User: The target is the Bacteriophage T5 Orf172 DNA-binding domain-containing protein, from Enterobacterales.

Target sequence: MLEAITPIYEGKAELINKQIAPIVDKFERGYLYVLRLTNGYTKIGISADPTLRLKSLKRGLRSTGVEFDKLWLSVSHINYKENEKEALSFLAEKKKDGEFFKVSFKEALSVVKDLSVKTSFSLEEVEEKEAQRAKFNNWLNDIHGLPRQQKN

Starting minibinder: QQFTYDQIVDFFDDLAEELEVYVASVLKKSDSEELLEKYEAADEAYEEIRDKLYNDSEEGEVDEELVELIFKFFEKKRELNEEISRIENR

In silico complex, binder last:
Amino acid sequence: MLEAITPIYEGKAELINKQIAPIVDKFERGYLYVLRLTNGYTKIGISADPTLRLKSLKRGLRSTGVEFDKLWLSVSHINYKENEKEALSFLAEKKKDGEFFKVSFKEALSVVKDLSVKTSFSLEEVEEKEAQRAKFNNWLNDIHGLPRQQKN
Amino acid sequence: QQFTYDQIVDFFDDLAEELEVYVASVLKKSDSEELLEKYEAADEAYEEIRDKLYNDSEEGEVDEELVELIFKFFEKKRELNEEISRIENR
């Protein structure tokens, strides 16, 4: 079932350090976000843990003088990776620098506000994902002798 | 066996998600600049795989470049796991 995408946070990016519940289930969900920088660039991105993601991005910007300005953060949902891909397709023609686009925060929000969210997998979908993962691990082992699974 | 671009991307997207959640849990307990740096290297390697697959418009055979990117990702993931072990075994 698809629902309209809604934010759990919109405001100054410096307030993201508030509690955001960690994702506890494997393959379950993540967040779509829109991040505005003080230099006029905006990123649309995804993360299973937005606090870690923003910390990493801020570390990459230390020494540049560029700061975070505004953040919009979605509800957690399953199809956040597909939603990122769709959102970025609407920005394909915009000027960019790395992963950041020269677009206003308002324009980036207009791209994401029409997206839909999926909040659960069916049992059949879970079984299919597990089967596909097993096949892919076997394929990896066949081409390079890579480990069958590399996860903690 | 043949895998579509979407199937390969989905597999690595799932691995990257698992890695992010795990690393976040460790960093909440032990604020480590070195662990964060190694996570970023693994995440960058994952993004290179995704960029290669997204920019290749044809479902061709797995080429040598893709295999090398996959190998690089698992090497970065291994280095990250070693750092986690050092933190947890201090």

Model: All structures and binding effects here are predicted from modelled interfaces, not measured.

User: The first step puts asparagine in place of the binder's Asp31 and valine in place of Phe71. What happens?

Model: Asp31 forms a salt bridge with target Lys55, and Phe71 rests against target Leu146. Predicted binding is essentially unchanged, so the starting design remains the running best. Asn31 hydrogen-bonds to the same lysine, while Val71 makes no lasting contact, suggesting that neither original interaction is essential.

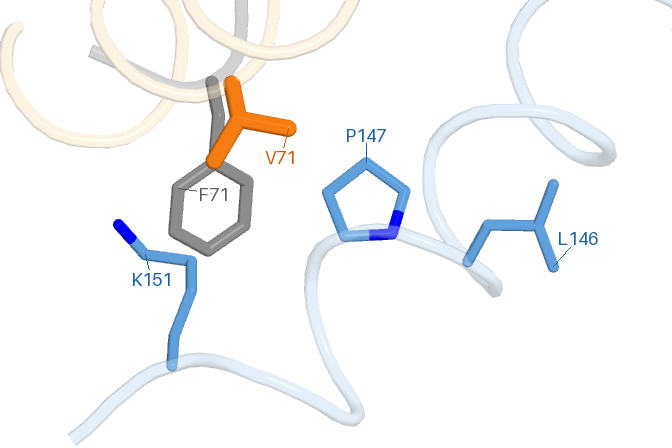
Valine (orange) in place of Phe71 (gray), with target Leu146, Pro147 and Lys151 in blue. Only one of the repeated predictions is pictured each time, with dashes for its possible hydrogen bonds; the text follows the consensus of the predictions, so the two can differ.

User: What about aspartate in place of Glu20 and threonine in place of Tyr54?

Model: Glu20 hydrogen-bonds to target Ser47 and the Ala48 backbone and pairs with target Arg53; Tyr54 touches target Lys85. The modelled interface deteriorates, and both replacements are dropped. Asp20 only grazes the site, and Thr54 loses contact. Aspartate is probably too short for the polar network, though either replacement could contribute.

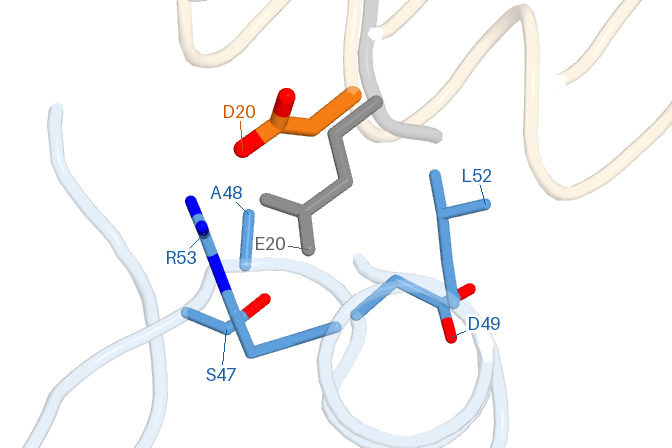
Aspartate in place of Glu20, with target Ser47, Ala48 and Arg53.

User: And phenylalanine in place of Leu36, with tryptophan in place of Tyr39?

Model: Leu36 lies against target Lys55 and Arg59, while Tyr39 touches target Leu52 and hydrogen-bonds to Arg53. Predicted affinity rises, making this the running best. Phe36 spans target Leu52, Lys55, Ser56 and Arg59, and Trp39 covers Leu52, Arg53 and Ser56. Broader coverage of this target helix plausibly outweighs the lost hydrogen bond, but the credit belongs to the pair.

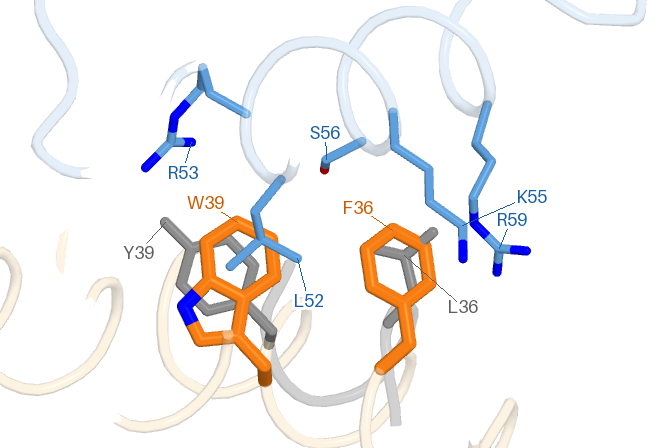
Phenylalanine and tryptophan in place of Leu36 and Tyr39, with target Leu52, Arg53, Lys55, Ser56 and Arg59.

User: What does lysine in place of both Glu33 and Phe71 do?

Model: Glu33 pairs with target Arg59, and Phe71 now sits against target Ile143 and Arg148. The replacements are predicted to be tolerated, but are not kept. Lys33 has no stable contact, and Lys71 only brushes the target. Binder Glu40 also pairs with that Arg59, which may cushion the loss.

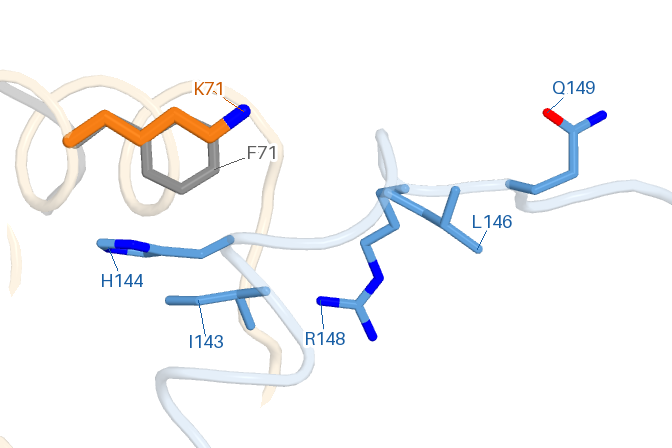
Lysine in place of Phe71, with target Ile143, His144 and Arg148.

User: How about glutamate in place of Asp13 and phenylalanine in place of Glu20?

Model: Asp13 touches target Lys81, while Glu20 bonds to target Ser47, Arg53 and the Asp49 backbone. Predicted binding is reduced, so the running best stands. Glu13 lies near the like-charged target Glu84. Phe20 leans on target Leu52 and Arg53 but cannot supply the polar bonds. Both repulsion and lost bonding may count.

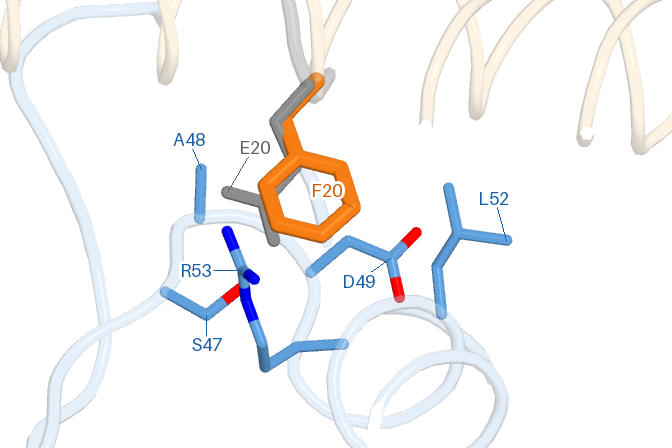
Phenylalanine in place of Glu20, with target Ser47, Leu52 and Arg53.

User: Next is threonine in place of Asp13 and leucine in place of Phe74.

Model: Asp13 contacts target Lys81, and Phe74 contacts target Leu140. The modelled interface improves, and both replacements carry forward. Each keeps its partner, Leu74 adds target His144, and binder Ile8 and Phe12 now meet target Trp139. The gain may come from this repacking or from removing a negative charge near target Glu84.

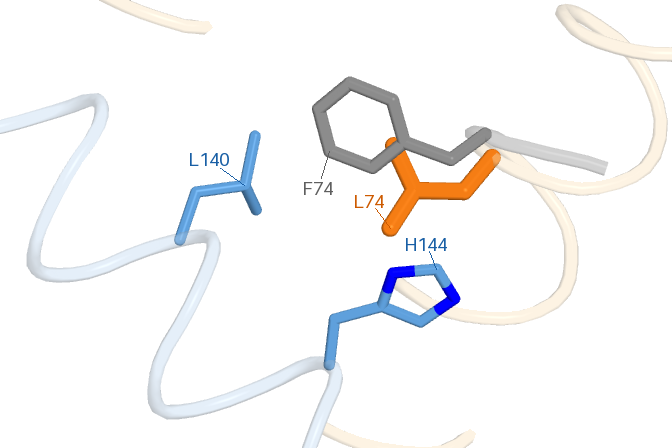
Leucine in place of Phe74, with target Leu140 and His144.

User: What follows from tryptophan in place of Asp10 and alanine in place of Glu37?

Model: These acids form salt bridges with target Lys81 and Arg59, respectively. Predicted affinity holds about level, and neither replacement is kept. Ala37 loses contact, but Trp10 lies across target Lys81, Glu82 and Lys85, so added packing may offset the missing charge pairs.

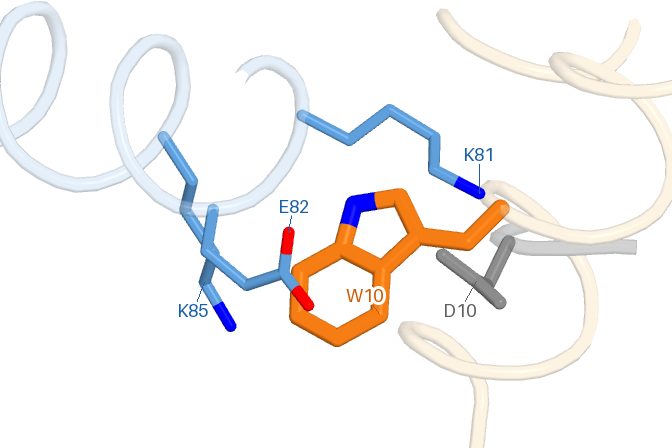
Tryptophan in place of Asp10, with target Lys81, Glu82 and Lys85.

User: And isoleucine in place of Gln1, with glutamine in place of Asp10?

Model: Gln1 touches target Trp139, and Asp10 pairs with target Lys81. This design is less likely to bind, by the model, and is set aside. Ile1 keeps the tryptophan contact, while Gln10 hardly reaches the target. Losing the salt bridge without the packing that Trp10 offers is a plausible cause.

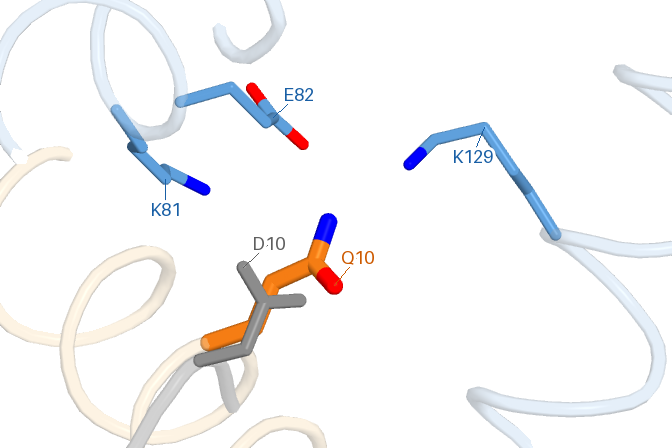
Glutamine in place of Asp10, with target Lys81, Glu82 and Lys129.

User: What about glutamine in place of Leu15, and tyrosine in place of both Ala24 and Val62?

Model: Leu15 skims target Arg133, Phe136 and Leu140; Ala24 sits against target Asp49 and Leu52; Val62 touches target Trp139. Predicted affinity falls sharply, and all three are discarded. Gln15 loses contact, Tyr24 adds target Pro22 and Thr51, and Tyr62 keeps its partner. Meanwhile, binder Phe12 loses target Trp139 and Leu140. The bulky rings may shift the binder, or glutamine may disturb nonpolar packing.

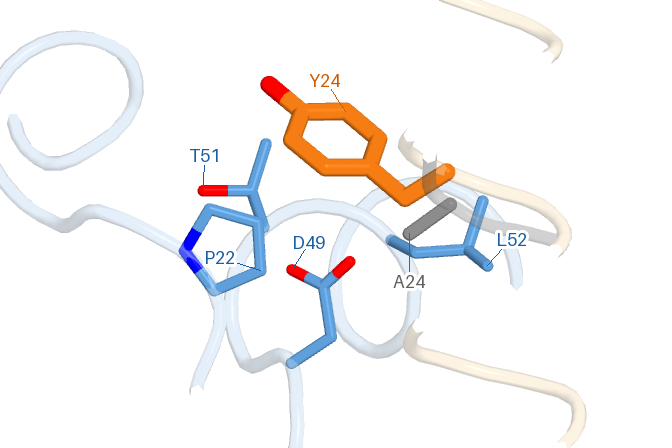
Tyrosine in place of Ala24, with target Pro22, Asp49, Thr51 and Leu52.

User: How does the design fare with aspartate in place of Glu40 and methionine in place of Lys76?

Model: Glu40 hydrogen-bonds to target Ser56 and pairs with Arg59; Lys76 has no regular target partner. Predicted binding is about the same, so the running best stays. Asp40 retains only the hydrogen bond, suggesting the salt bridge is dispensable, and Met76 remains off the interface.

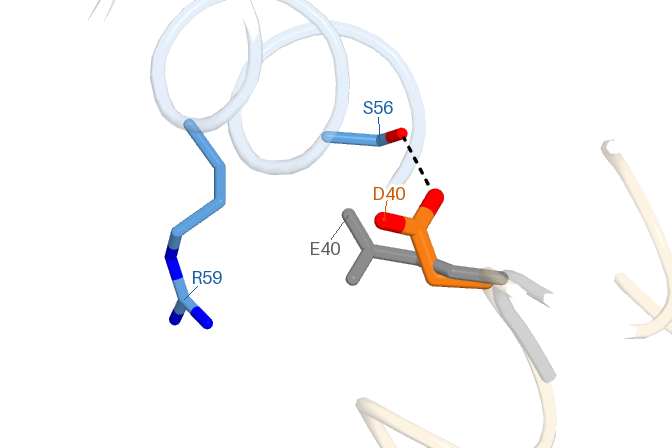
Aspartate in place of Glu40, with target Ser56 and Arg59.

User: And arginine in place of Lys28, with glutamine in place of Glu75?

Model: Lys28 grazes target Ile20 and Pro22, and Glu75 makes no lasting contact. The pair is predicted to be tolerated and is not adopted. Arg28 gains a salt bridge with target Asp49, while Gln75 stays unengaged. A charge pair at the rim may add little because water competes for both partners.

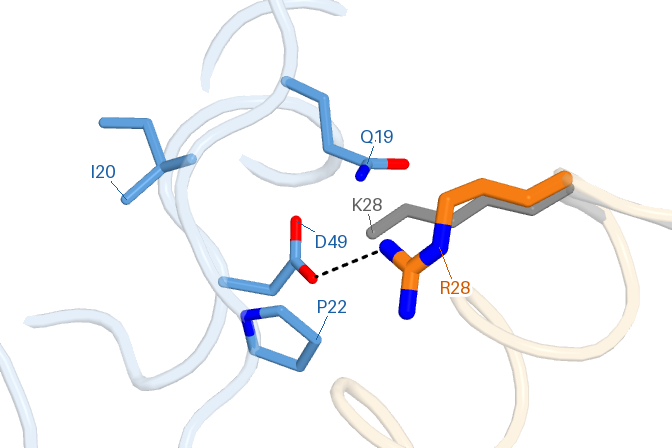
Arginine in place of Lys28, with target Ile20, Pro22 and Asp49.

User: What happens with tryptophan in place of Glu20 and tyrosine in place of Lys72?

Model: Glu20 bonds to target Ser47, Arg53 and the Asp49 backbone, whereas Lys72 has no stable contact. The modelled interface deteriorates greatly, and the running best stands. Trp20 merely brushes target Asp49 and Leu52, Tyr72 finds no partner, and binder Asp14 loses its bridge to target Lys81. As in both earlier steps at position 20, losing glutamate's network is the likely cost.

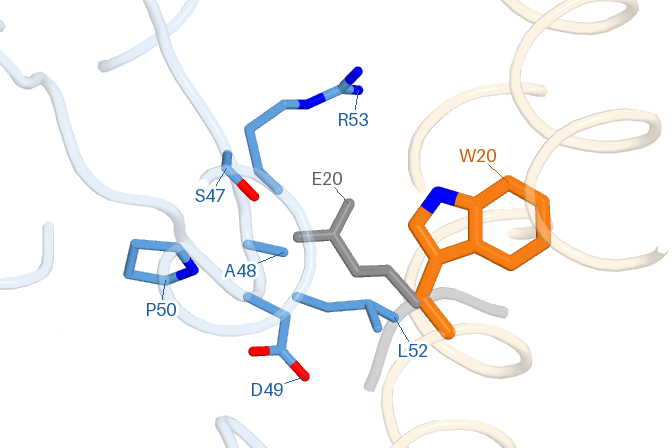
Tryptophan in place of Glu20, with target Ser47, Asp49, Leu52 and Arg53.

User: Next come glutamine in place of Glu33, tyrosine in place of Glu37 and tryptophan in place of Phe71.

Model: Both glutamates pair with target Arg59, and Phe71 touches target Ile143, His144 and Arg148. Predicted affinity hardly moves, and nothing carries forward. Gln33 disengages, Tyr37 rests on Arg59, and Trp71 hydrogen-bonds to the target Ile143 backbone while lying along the following loop. Gains and losses may cancel.

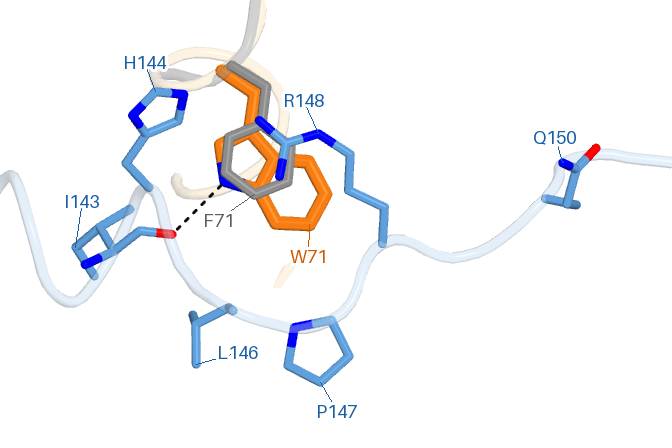
Tryptophan in place of Phe71, with target Ile143, Leu146, Pro147 and Arg148.

User: What about valine in place of Phe11 and aspartate in place of Glu47?

Model: Phe11 contacts target Gln132 and Phe136, and Glu47 lies near the like-charged target Glu99. Predicted binding is effectively unchanged, as is the running best. Val11 still reaches Phe136, and Asp47 leaves the like charges close. Position 11 appears not to need a ring.

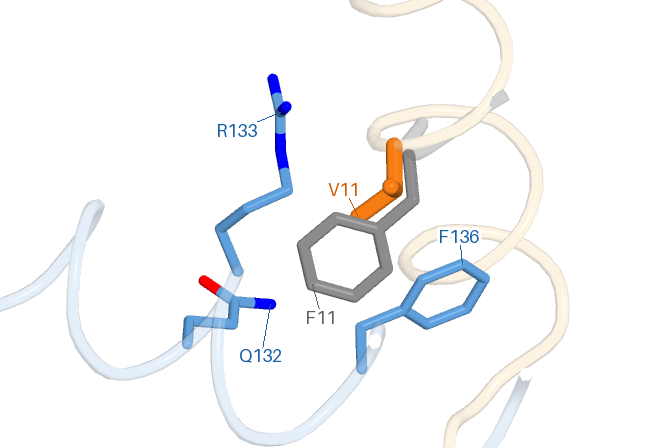
Valine in place of Phe11, with target Gln132, Arg133 and Phe136.

User: And glutamine in place of Phe11, methionine in place of Glu17 and arginine in place of Phe71?

Model: Phe11 touches target Gln132 and Phe136, and Phe71 touches target Ile143, His144 and Arg148. Glu17 meets target Ser47 and hydrogen-bonds to the Ala48 backbone. The combination is predicted to be advantageous and becomes the running best.

Gln11 hydrogen-bonds to target Arg133 while keeping Phe136. Met17 fits against target Ile46, Ser47, Ala48 and Tyr80, a partly nonpolar patch that may suit its flexible, uncharged chain. Arg71 hydrogen-bonds to the target backbone at Ile143, Leu146 and Pro147, whose carbonyls can accept from arginine's several donors. Any of the three could contribute.

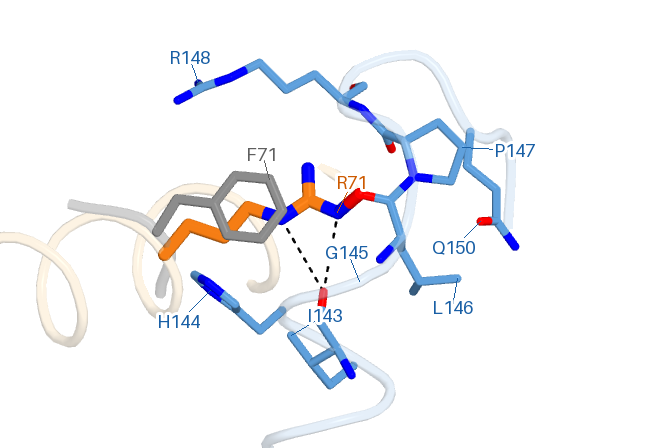
Arginine in place of Phe71, with target Ile143, Leu146, Pro147 and Arg148.

User: How about glycine in place of Glu40 and serine in place of Glu68?

Model: Glu40 engages target Ser56 and Arg59, and Glu68 pairs with target Arg148. The design is about as likely to bind, by the model, and is not kept. Neither new residue holds a target contact, so those polar interactions seem to offer little net benefit.

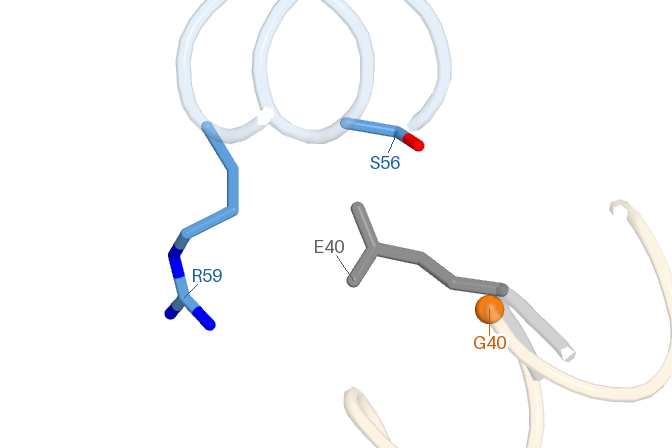
Glycine in place of Glu40, with target Ser56 and Arg59.

User: What comes of glutamate in place of Gln11 and aspartate in place of Glu64?

Model: Gln11 contacts target Arg133 and Phe136, while Glu64 skims target Gln149. Predicted affinity stays level, and the running best is retained. Glu11 gains a salt bridge with target Arg133 and a hydrogen bond to Gln132; Asp64 loses contact. The cost of stripping water from a new charge may absorb the gain.

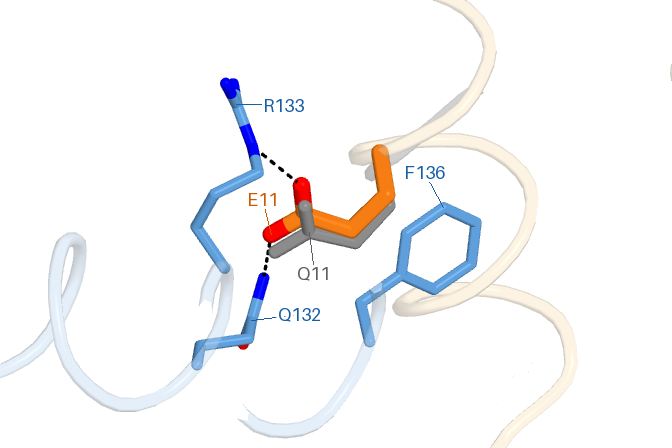
Glutamate in place of Gln11, with target Gln132, Arg133 and Phe136.

User: And methionine in place of Phe12, with alanine in place of Arg71?

Model: Phe12 lies against target Phe136 and Leu140, and Arg71 bonds to the target backbone around Leu146. The replacements are predicted to be tolerated, though neither is adopted. Met12 keeps target Phe136, which binder Ile8 also picks up, while Ala71 only grazes target His144. The contacts do not explain why so much bonding can go, which cautions against crediting Arg71 for the earlier gain.

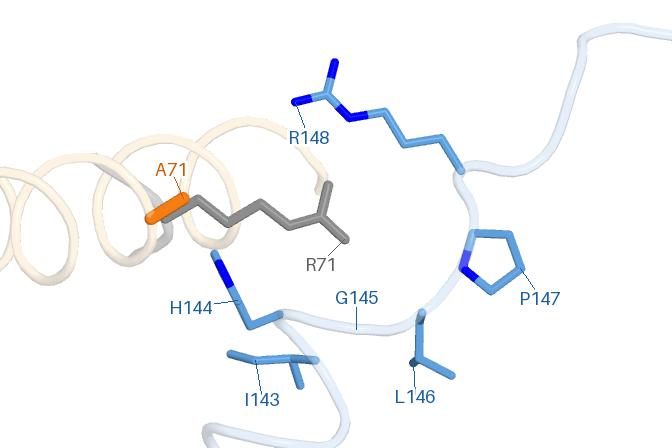
Alanine in place of Arg71, with target Ile143, His144, Leu146 and Pro147.

User: Which design is best overall?

Model: It carries Gln11, Thr13, Met17, Phe36, Trp39, Arg71 and Leu74, and its predicted binding is greatly improved over the start.

Final sequence: QQFTYDQIVDQFTDLAMELEVYVASVLKKSDSEELFEKWEAADEAYEEIRDKLYNDSEEGEVDEELVELIRKFLEKKRELNEEISRIENR

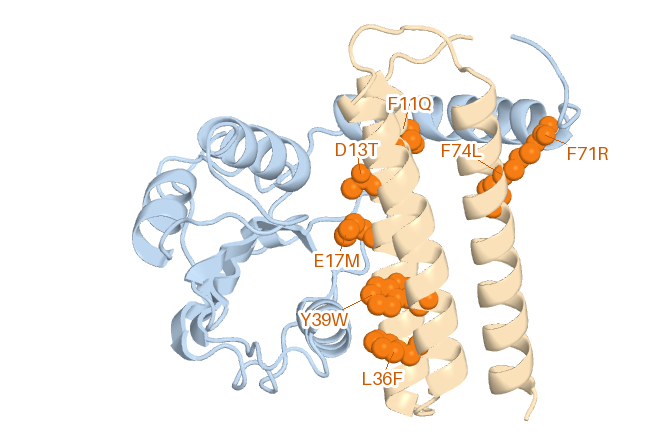
The final complex, with the target pale blue, the binder pale orange and side chains that differ from the start as orange spheres.

User: What does this target want from a binder?

Model: The predictions favor glutamate at binder position 20, reaching target Ser47, Arg53 and the nearby backbone. Every step replacing it fares worse, though each includes another replacement. They also favor aromatic residues at 36 and 39 together, covering the target helix from Leu52 to Arg59, and nonpolar contacts from binder positions 3, 8 and 12 around target Phe136 and Trp139. Position 10 seems to need either a salt bridge or broad packing at target Lys81.

Binder Thr13 and Leu74 are favored as a pair, and Gln11, Met17 and Arg71 as a group, although 11 and 71 accept varied side chains. Individual salt bridges to target Arg59 look dispensable.

The predictions argue against a shorter or aromatic residue at 20. Less certainly, they discourage glutamine at 10 and glutamate at 13, near target Glu84. They strongly disfavor combining glutamine at 15 with tyrosines at 24 and 62.